Designing a minibinder against a Salinarimonas BLUF domain protein

The target is a protein from Salinarimonas containing a BLUF domain, a fold known for sensing blue light through a flavin. The site combines a helix with mixed charged and hydrophobic side chains, a neighboring strand, an arginine-rich loop and a largely nonpolar stretch near the C-terminus. All structures and binding outcomes here come from computation, and none has been measured.

Target sequence: MTTLVRLVYVSRPRTVGRQGDSQGRSRKAPRRDSRDDFLAMCDEILVESRRRNADAALTGVLVAGPGLFAQVLEGGRAAVSDTFARICRDTRHEAIEILDMRAVDERRFSQWTMAFSDIADAPETLVARYRHGPSLDLRAMTPTALVAFLEAVAQAQAQDNALLGAPCPTAGFLDDVVFVEAAE

Starting binder, 64 residues: SRLREQYNEFMEIYGRVAEKAESGTLTKEDIEEFSDELIELGERVTHSQLSMLIIRVLDFLERQ

Predicted structure:
């Protein structure tokens, strides 16, 4: 029997440019801006983490904000520890700080192998409930408040996904689209 | 709402891409037309997850 743990950490994204090193677009196609590069990086992270989390029986959420990643991982102690070690070596972020890690009796993010939400898309009324000053500061929250906030943001995103999407009906090349995970 | 309308636009384009991709009938002309439709939509979309979906389909088309 393995101990169920929940890890919460923050980090600073490091967008590595996809300007197509020597192999970039050569015609007059529109150039991808920095927001698109950031979102493409988030998508790559989500595809990788969803596969790994499914294999390791991990659940969680990735939340993006201005210059900020916040993440929750839940699962067996060994699996969470191994995954976090790999996360620490990932060059797509830096300044990693553990905000909480504890043994828990049950999962709170059990419906997602890795949910994603951008704080910019979250309802302002939700964000305002957790703001301590002129901006949102996750490091100023108690661990209980932080987990509740990240859960609320994930739930708000899941509601958006449910409103937007019948399940994607067919194409296998997009099987890991976020909206598919919001179903059921 | 605007997000729902934009998502419906995306799903209509995506459905046509997926159908032709699965049947192996995507032409160079199709790729150009679908890419133009997705770029135009993406310029109007501010919601990050919908933007990510659009970008993913554009990357797929670029690799065809």
């Amino acid at each position: 029997m393995t101990t169920l743990v929940r890890l919460v950490y923050v980090s600073r994204p490091r967008t590595v440019g996809r300007q197509g090193d020597s192999q970039g677009r050569s015609r007059k196609a529109p150039r991808r801006d920095s927001r698109d590069d950031f979102l493409a990086m988030c998508d790559e992270i989500l595809v990788e983490s969803r596969r790994r989390n499914a294999d390791a029986a991990l659940t969680g959420v990735l939340v993006a904000g201005p210059g900020l990643f916040a993440q929750v991982l839940e699962g067996g102690r060994a699996a969470v520890s191994d995954t976090f070690a790999r996360i620490c070596r990932d060059t797509r972020h830096e300044a990693i700080e553990i905000l909480d890690m504890r043994a828990v009796d049950e999962r709170r993010f059990s419906q997602w192998t890795m949910a994603f939400s951008d704080i910019a898309d979250a309802p302002e009324t939700l964000v305002a409930r957790y703001r301590h000053g002129p901006s949102l500061d996750l490091r100023a929250m108690t661990p209980t408040a932080l987990v509740a906030f990240l859960e609320a943001v994930a739930q708000a995103q899941a509601q958006d996904n449910a409103l937007l999407g019948a399940p994607c009906p067919t194409a296998g090349f997009l099987d890991d689209v976020v909206f598919v995970e919001a179903a059921e | 709402s605007r997000l729902r309308e934009q998502y419906n636009e995306f799903m209509e384009i995506y459905g046509r891409v997926a159908e032709k991709a699965e049947s192996g009938t995507l032409t160079k002309e199709d790729i150009e037309e679908f890419s133009d439709e997705l770029i135009e939509l993406g310029e109007r979309v501010t919601h990050s997850q919908l933007s990510m979906l659009i970008i993913r389909v554009l990357d797929f088309l670029e690799r065809q």

The binder has three helices. Its third carries most of the starting interface, with M52 against target L39, C42, D43 and F116, while its first reaches target L164 and F173. Each candidate is built from and compared with the best design so far, called the template. Substituted residues always belong to the binder.

1. The first candidate combines Y14->R, E22->V and Q49->G, and is predicted to be damaging. R14 trades aromatic packing against target F173 for a salt bridge to target D175, while V22 only grazes F173. G49 gives up the glutamine's hydrogen bond to the target F116 backbone and its contact with Q157. The binder also settles differently, so no single loss can be blamed. The starting design remains the template.

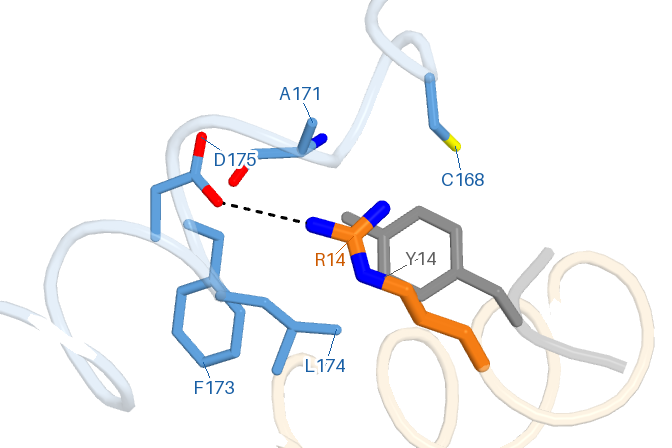
Y14->R is shown near target F173, L174 and D175, with the old side chain gray, the new one orange and target residues blue. The close-ups each come from a single predicted structure, whose polar contacts are dashed; the text follows the consensus of the predictions, so the two can differ.

2. T46->R, in the loop before helix 3, is predicted to be neutral. Both residues hydrogen-bond to target R35 through their own backbone, which probably explains why the side chain matters little. The template keeps T46.

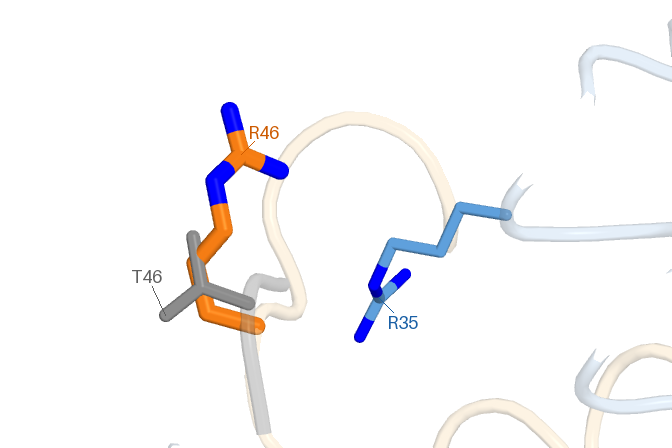
T46->R is shown with target R35.

3. For G42->K in helix 2, the prediction is advantageous. The glycine made no lasting contact, whereas the lysine lies against target D36 and forms a salt bridge with it, plausibly giving this helix an anchor. Elsewhere, binder Y7, M11 and H47 gain contacts while Q49 and I55 each lose one. This becomes the template.

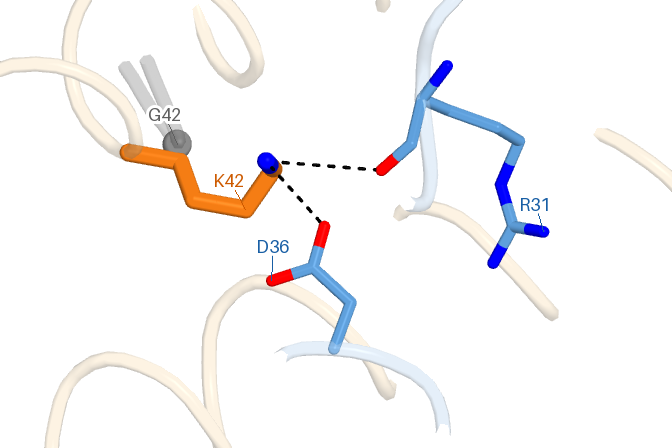
G42->K is shown with target R31 and D36.

4. Together, S1->T, L50->A and D59->N are predicted to be damaging. Positions 1 and 50 lose marginal contacts with target L163 and L164, respectively. Neutral N59 cannot maintain the aspartate's salt bridge to target R32, the likeliest cost, although it is not tested alone. All three are discarded.

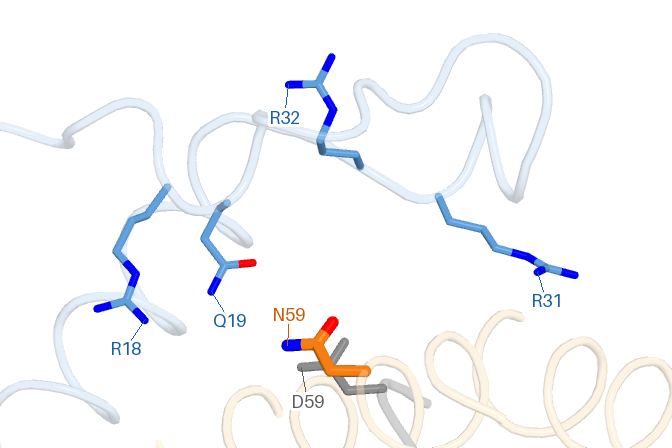
D59->N is shown near target R18, R31 and R32.

5. The combination I39->D, S51->K and L53->W is predicted to be advantageous. The large indole of W53 rests on target L164, where the leucine met F179, and D39 comes lightly against target R31. K51 gives up a hydrogen bond to target R35 and brings a like charge near it, but lies along target L39. Hydrophobic packing may outweigh that repulsion, though the contributions cannot be separated. All three enter the template.

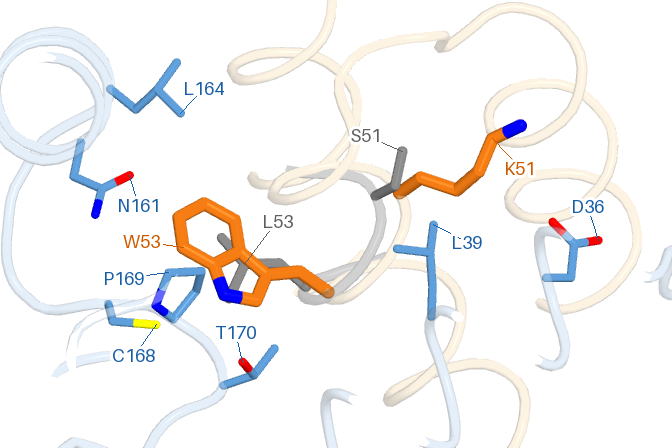
L53->W and S51->K are shown near target D36, L39 and L164.

6. Shortening two acids, E32->D and E40->D, is predicted to be advantageous. Neither position holds a steady contact before or after, so local interactions do not explain the gain. Binder R4 and Q49 do pick up packing against target L164 and Q157, respectively, perhaps through a small adjustment of the helices. Both substitutions are carried forward.

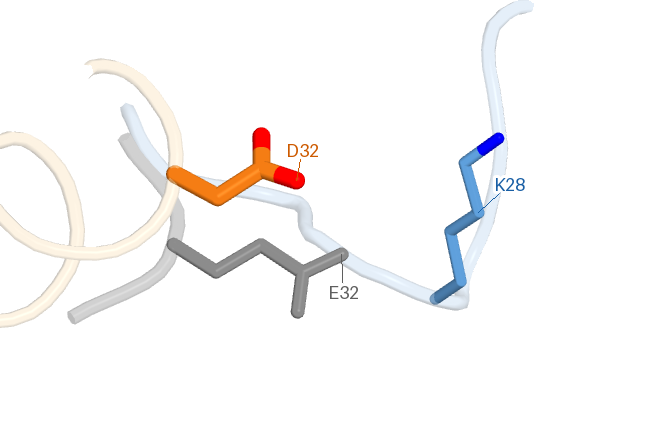
E32->D is shown with target K28.

7. With M11->R, K28->D and T46->S, the predicted effect is neutral. R11 loses the methionine's contact with target P167, while D28 gains a salt bridge to target R27, and these may offset each other. S46 preserves the backbone hydrogen bond to target R35, as arginine did. The template is unchanged.

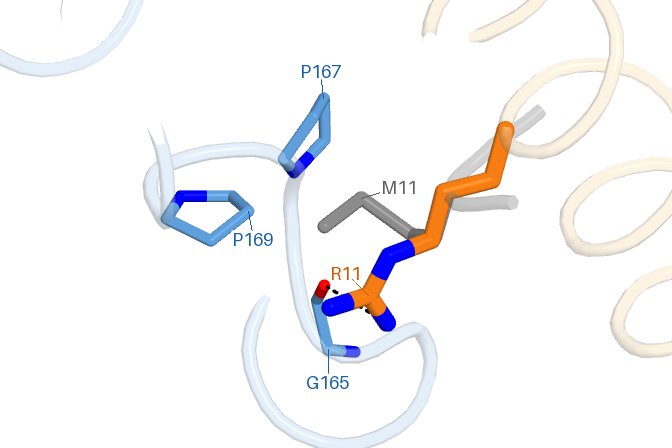
M11->R is shown near target G165, P167 and P169.

8. R4->H, F10->L and M52->V are together predicted to be severely damaging. The long, flexible methionine touches target L39, C42, D43, L46 and F116, but the short, branched valine reaches only L39 and D43. An underfilled hydrophobic patch is the most plausible cause. H4 also loses a hydrogen bond to the target L163 backbone, and L10 merely brushes target F179. None is kept.

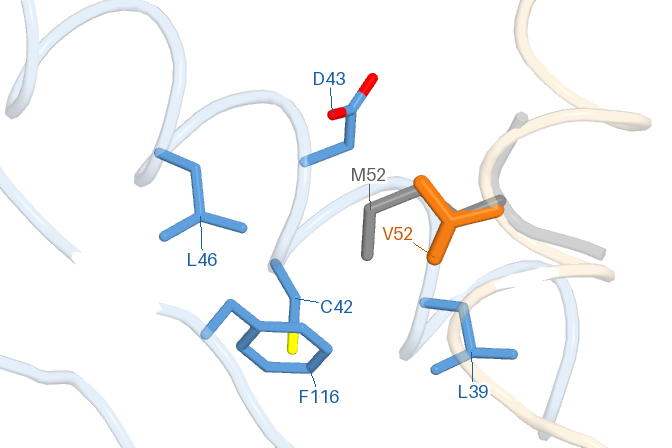
M52->V is shown with target L39, C42, D43, L46 and F116.

9. The set Y7->G, I55->V and V57->T is predicted to be advantageous. G7 surrenders the tyrosine's packing and hydrogen bond around target L164 and A166, yet binder L3 now meets target D160 and L163, and binder H47 hydrogen-bonds to D160. Removing the ring may let this end settle differently, though binder R4 and T46 lose contacts. V55 stays against target D36, and T57 engages target F173 where valine only skimmed L174. The three pass into the template together.

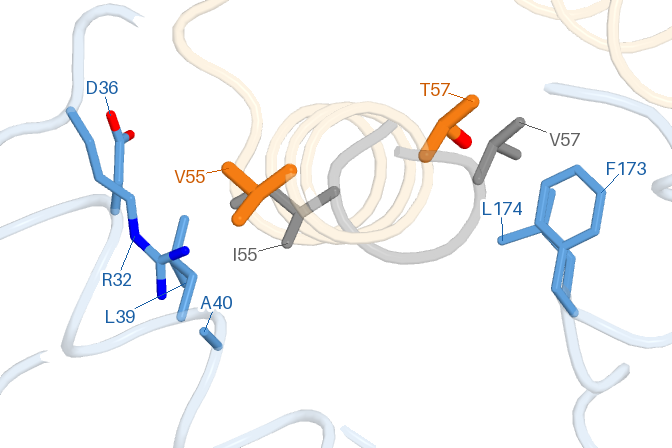
I55->V and V57->T are shown near target D36, F173 and L174.

10. L58->Q is predicted to be tolerated, with no clear gain. The glutamine reaches target P30, where leucine had no regular partner, and binder D39 adds contacts with the same loop. These peripheral additions apparently count for little, and the template retains L58.

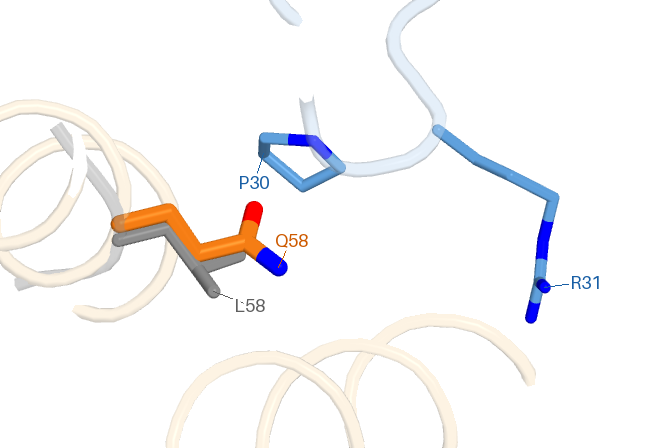
L58->Q is shown with target P30 and R31.

11. Near the binder's C-terminus, R63->Q is predicted to be neutral. Neither side chain engages the target consistently. Binder W53 and R56 gain contacts with target V177 and D176, respectively, without evident benefit, so the template stands.

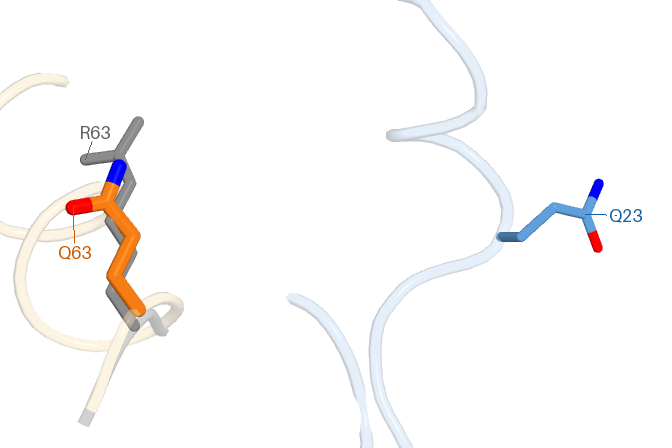
R63->Q is shown with target Q23.

12. Pairing E22->Y with R56->Y is predicted to be severely damaging. Y56 lies against target T170 and L174 and hydrogen-bonds to the L174 backbone, but cannot replace the arginine's salt bridge to target D43. Y22 loses contact with target A171. The binder moves, and its F60 and E62 lose their partners, target F173 and R18. The D43 pairing may help hold it in register. Both substitutions are dropped.

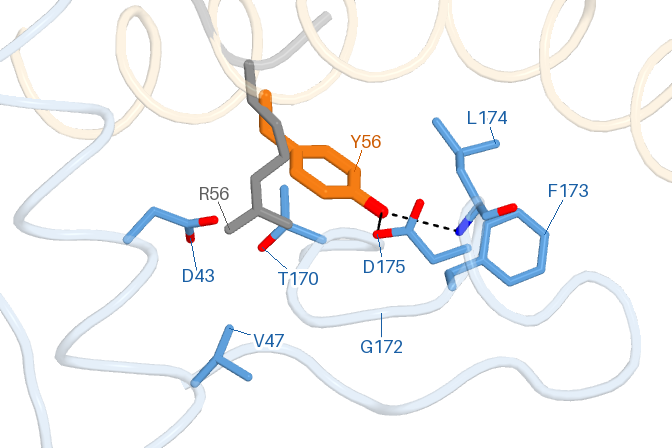
R56->Y is shown near target D43, T170 and L174.

13. For G7->A, K42->G and V55->I, the prediction is severely damaging. A7 fits against target L164, and I55 adds contact with target A40. G42, however, loses the lysine's salt bridge to target D36 and its hydrogen bond to the R31 backbone. Binder K51 takes up pairing with D36, evidently without making up the loss. Since K42 helped on its own in candidate 3, its removal is the leading suspect. The template stays as it is.

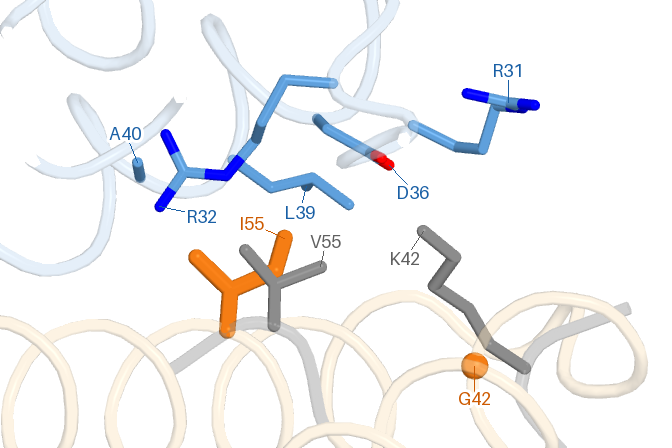
V55->I and K42->G are shown near target R31, D36 and A40.

14. D39->E with W53->Y is predicted to be tolerated, leaving things about level. The longer E39 adds a salt bridge and a backbone hydrogen bond to target R31. The smaller Y53 loses target P167 and retains only a glancing contact with L164. Gain and loss may cancel, and neither substitution is adopted.

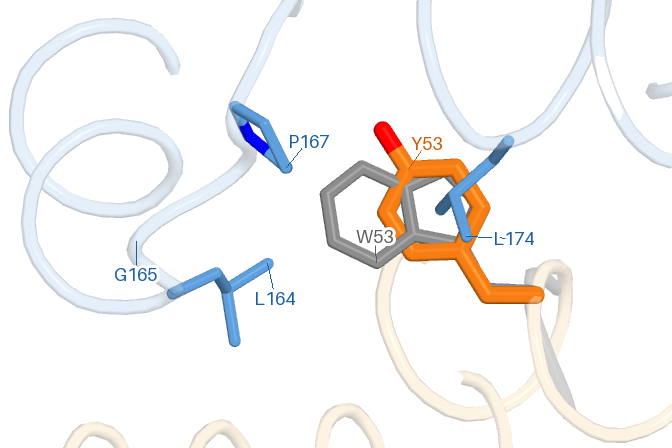
W53->Y is shown near target L164 and P167.

15. Adding a hydroxyl through F10->Y is predicted to be neutral. The tyrosine lacks the phenylalanine's steady contact with target L174, suggesting that this contact is dispensable. F10 remains in the template.

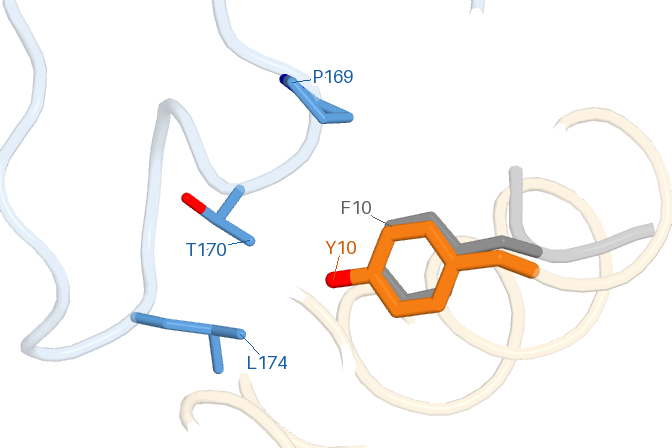
F10->Y is shown near target P169, T170 and L174.

16. T57->M is predicted to be tolerated without improvement. Both side chains lie against target F173, which appears to accept either size. New contacts from binder W53 and R56 accompany lost ones from D39 and E62, and the template keeps T57.

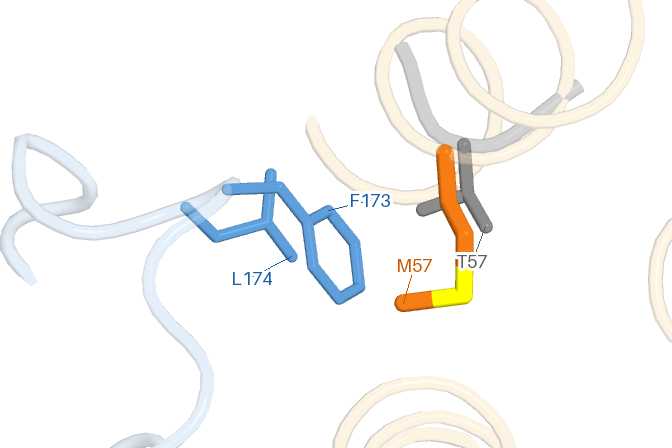
T57->M is shown with target F173 and L174.

The best design overall is candidate 9, carrying Y7->G, E32->D, I39->D, E40->D, G42->K, S51->K, L53->W, I55->V and V57->T. It is predicted to bind far better than the starting design, and its interface is modelled with confidence.

Final sequence: SRLREQGNEFMEIYGRVAEKAESGTLTKEDIDEFSDELDDLKERVTHSQLKMWIVRTLDFLERQ

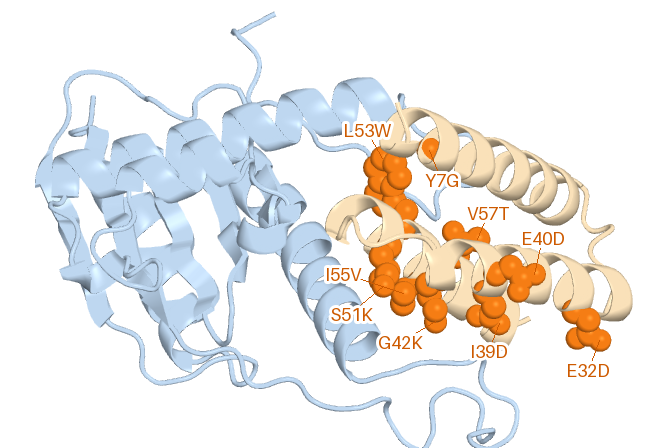
The final complex is shown with the target pale blue, the binder pale orange and side chains that differ from the start as orange spheres.

The predictions favor a hydrophobic center held between complementary charges. At binder position 52, they favor a long nonpolar side chain spanning target L39, C42, L46 and F116. Beside it, the target's acidic helix face suits long cations, with binder K42 pairing with D36 and binder R56 with D43. The arginine-rich loop suits acids: in the final model, binder D40 and E43 pair with target R31, D59 with R32, and E62 with R18. Binder H47 and S48 add hydrogen bonds to target D160 and D118, respectively.

The target's C-terminal stretch takes mainly nonpolar partners, with binder L3, L50 and W53 around L164, and binder Y14 and F60 against F173. Position 7 can be as small as glycine, and the tested alternatives at 10, 46, 57, 58 and 63 make little predicted difference.

The models argue against shortening M52, removing the charge at 42, 56 or 59, and replacing Y14 and Q49 together. Those warnings come from combined substitutions, and only the benefit of K42 is established in isolation.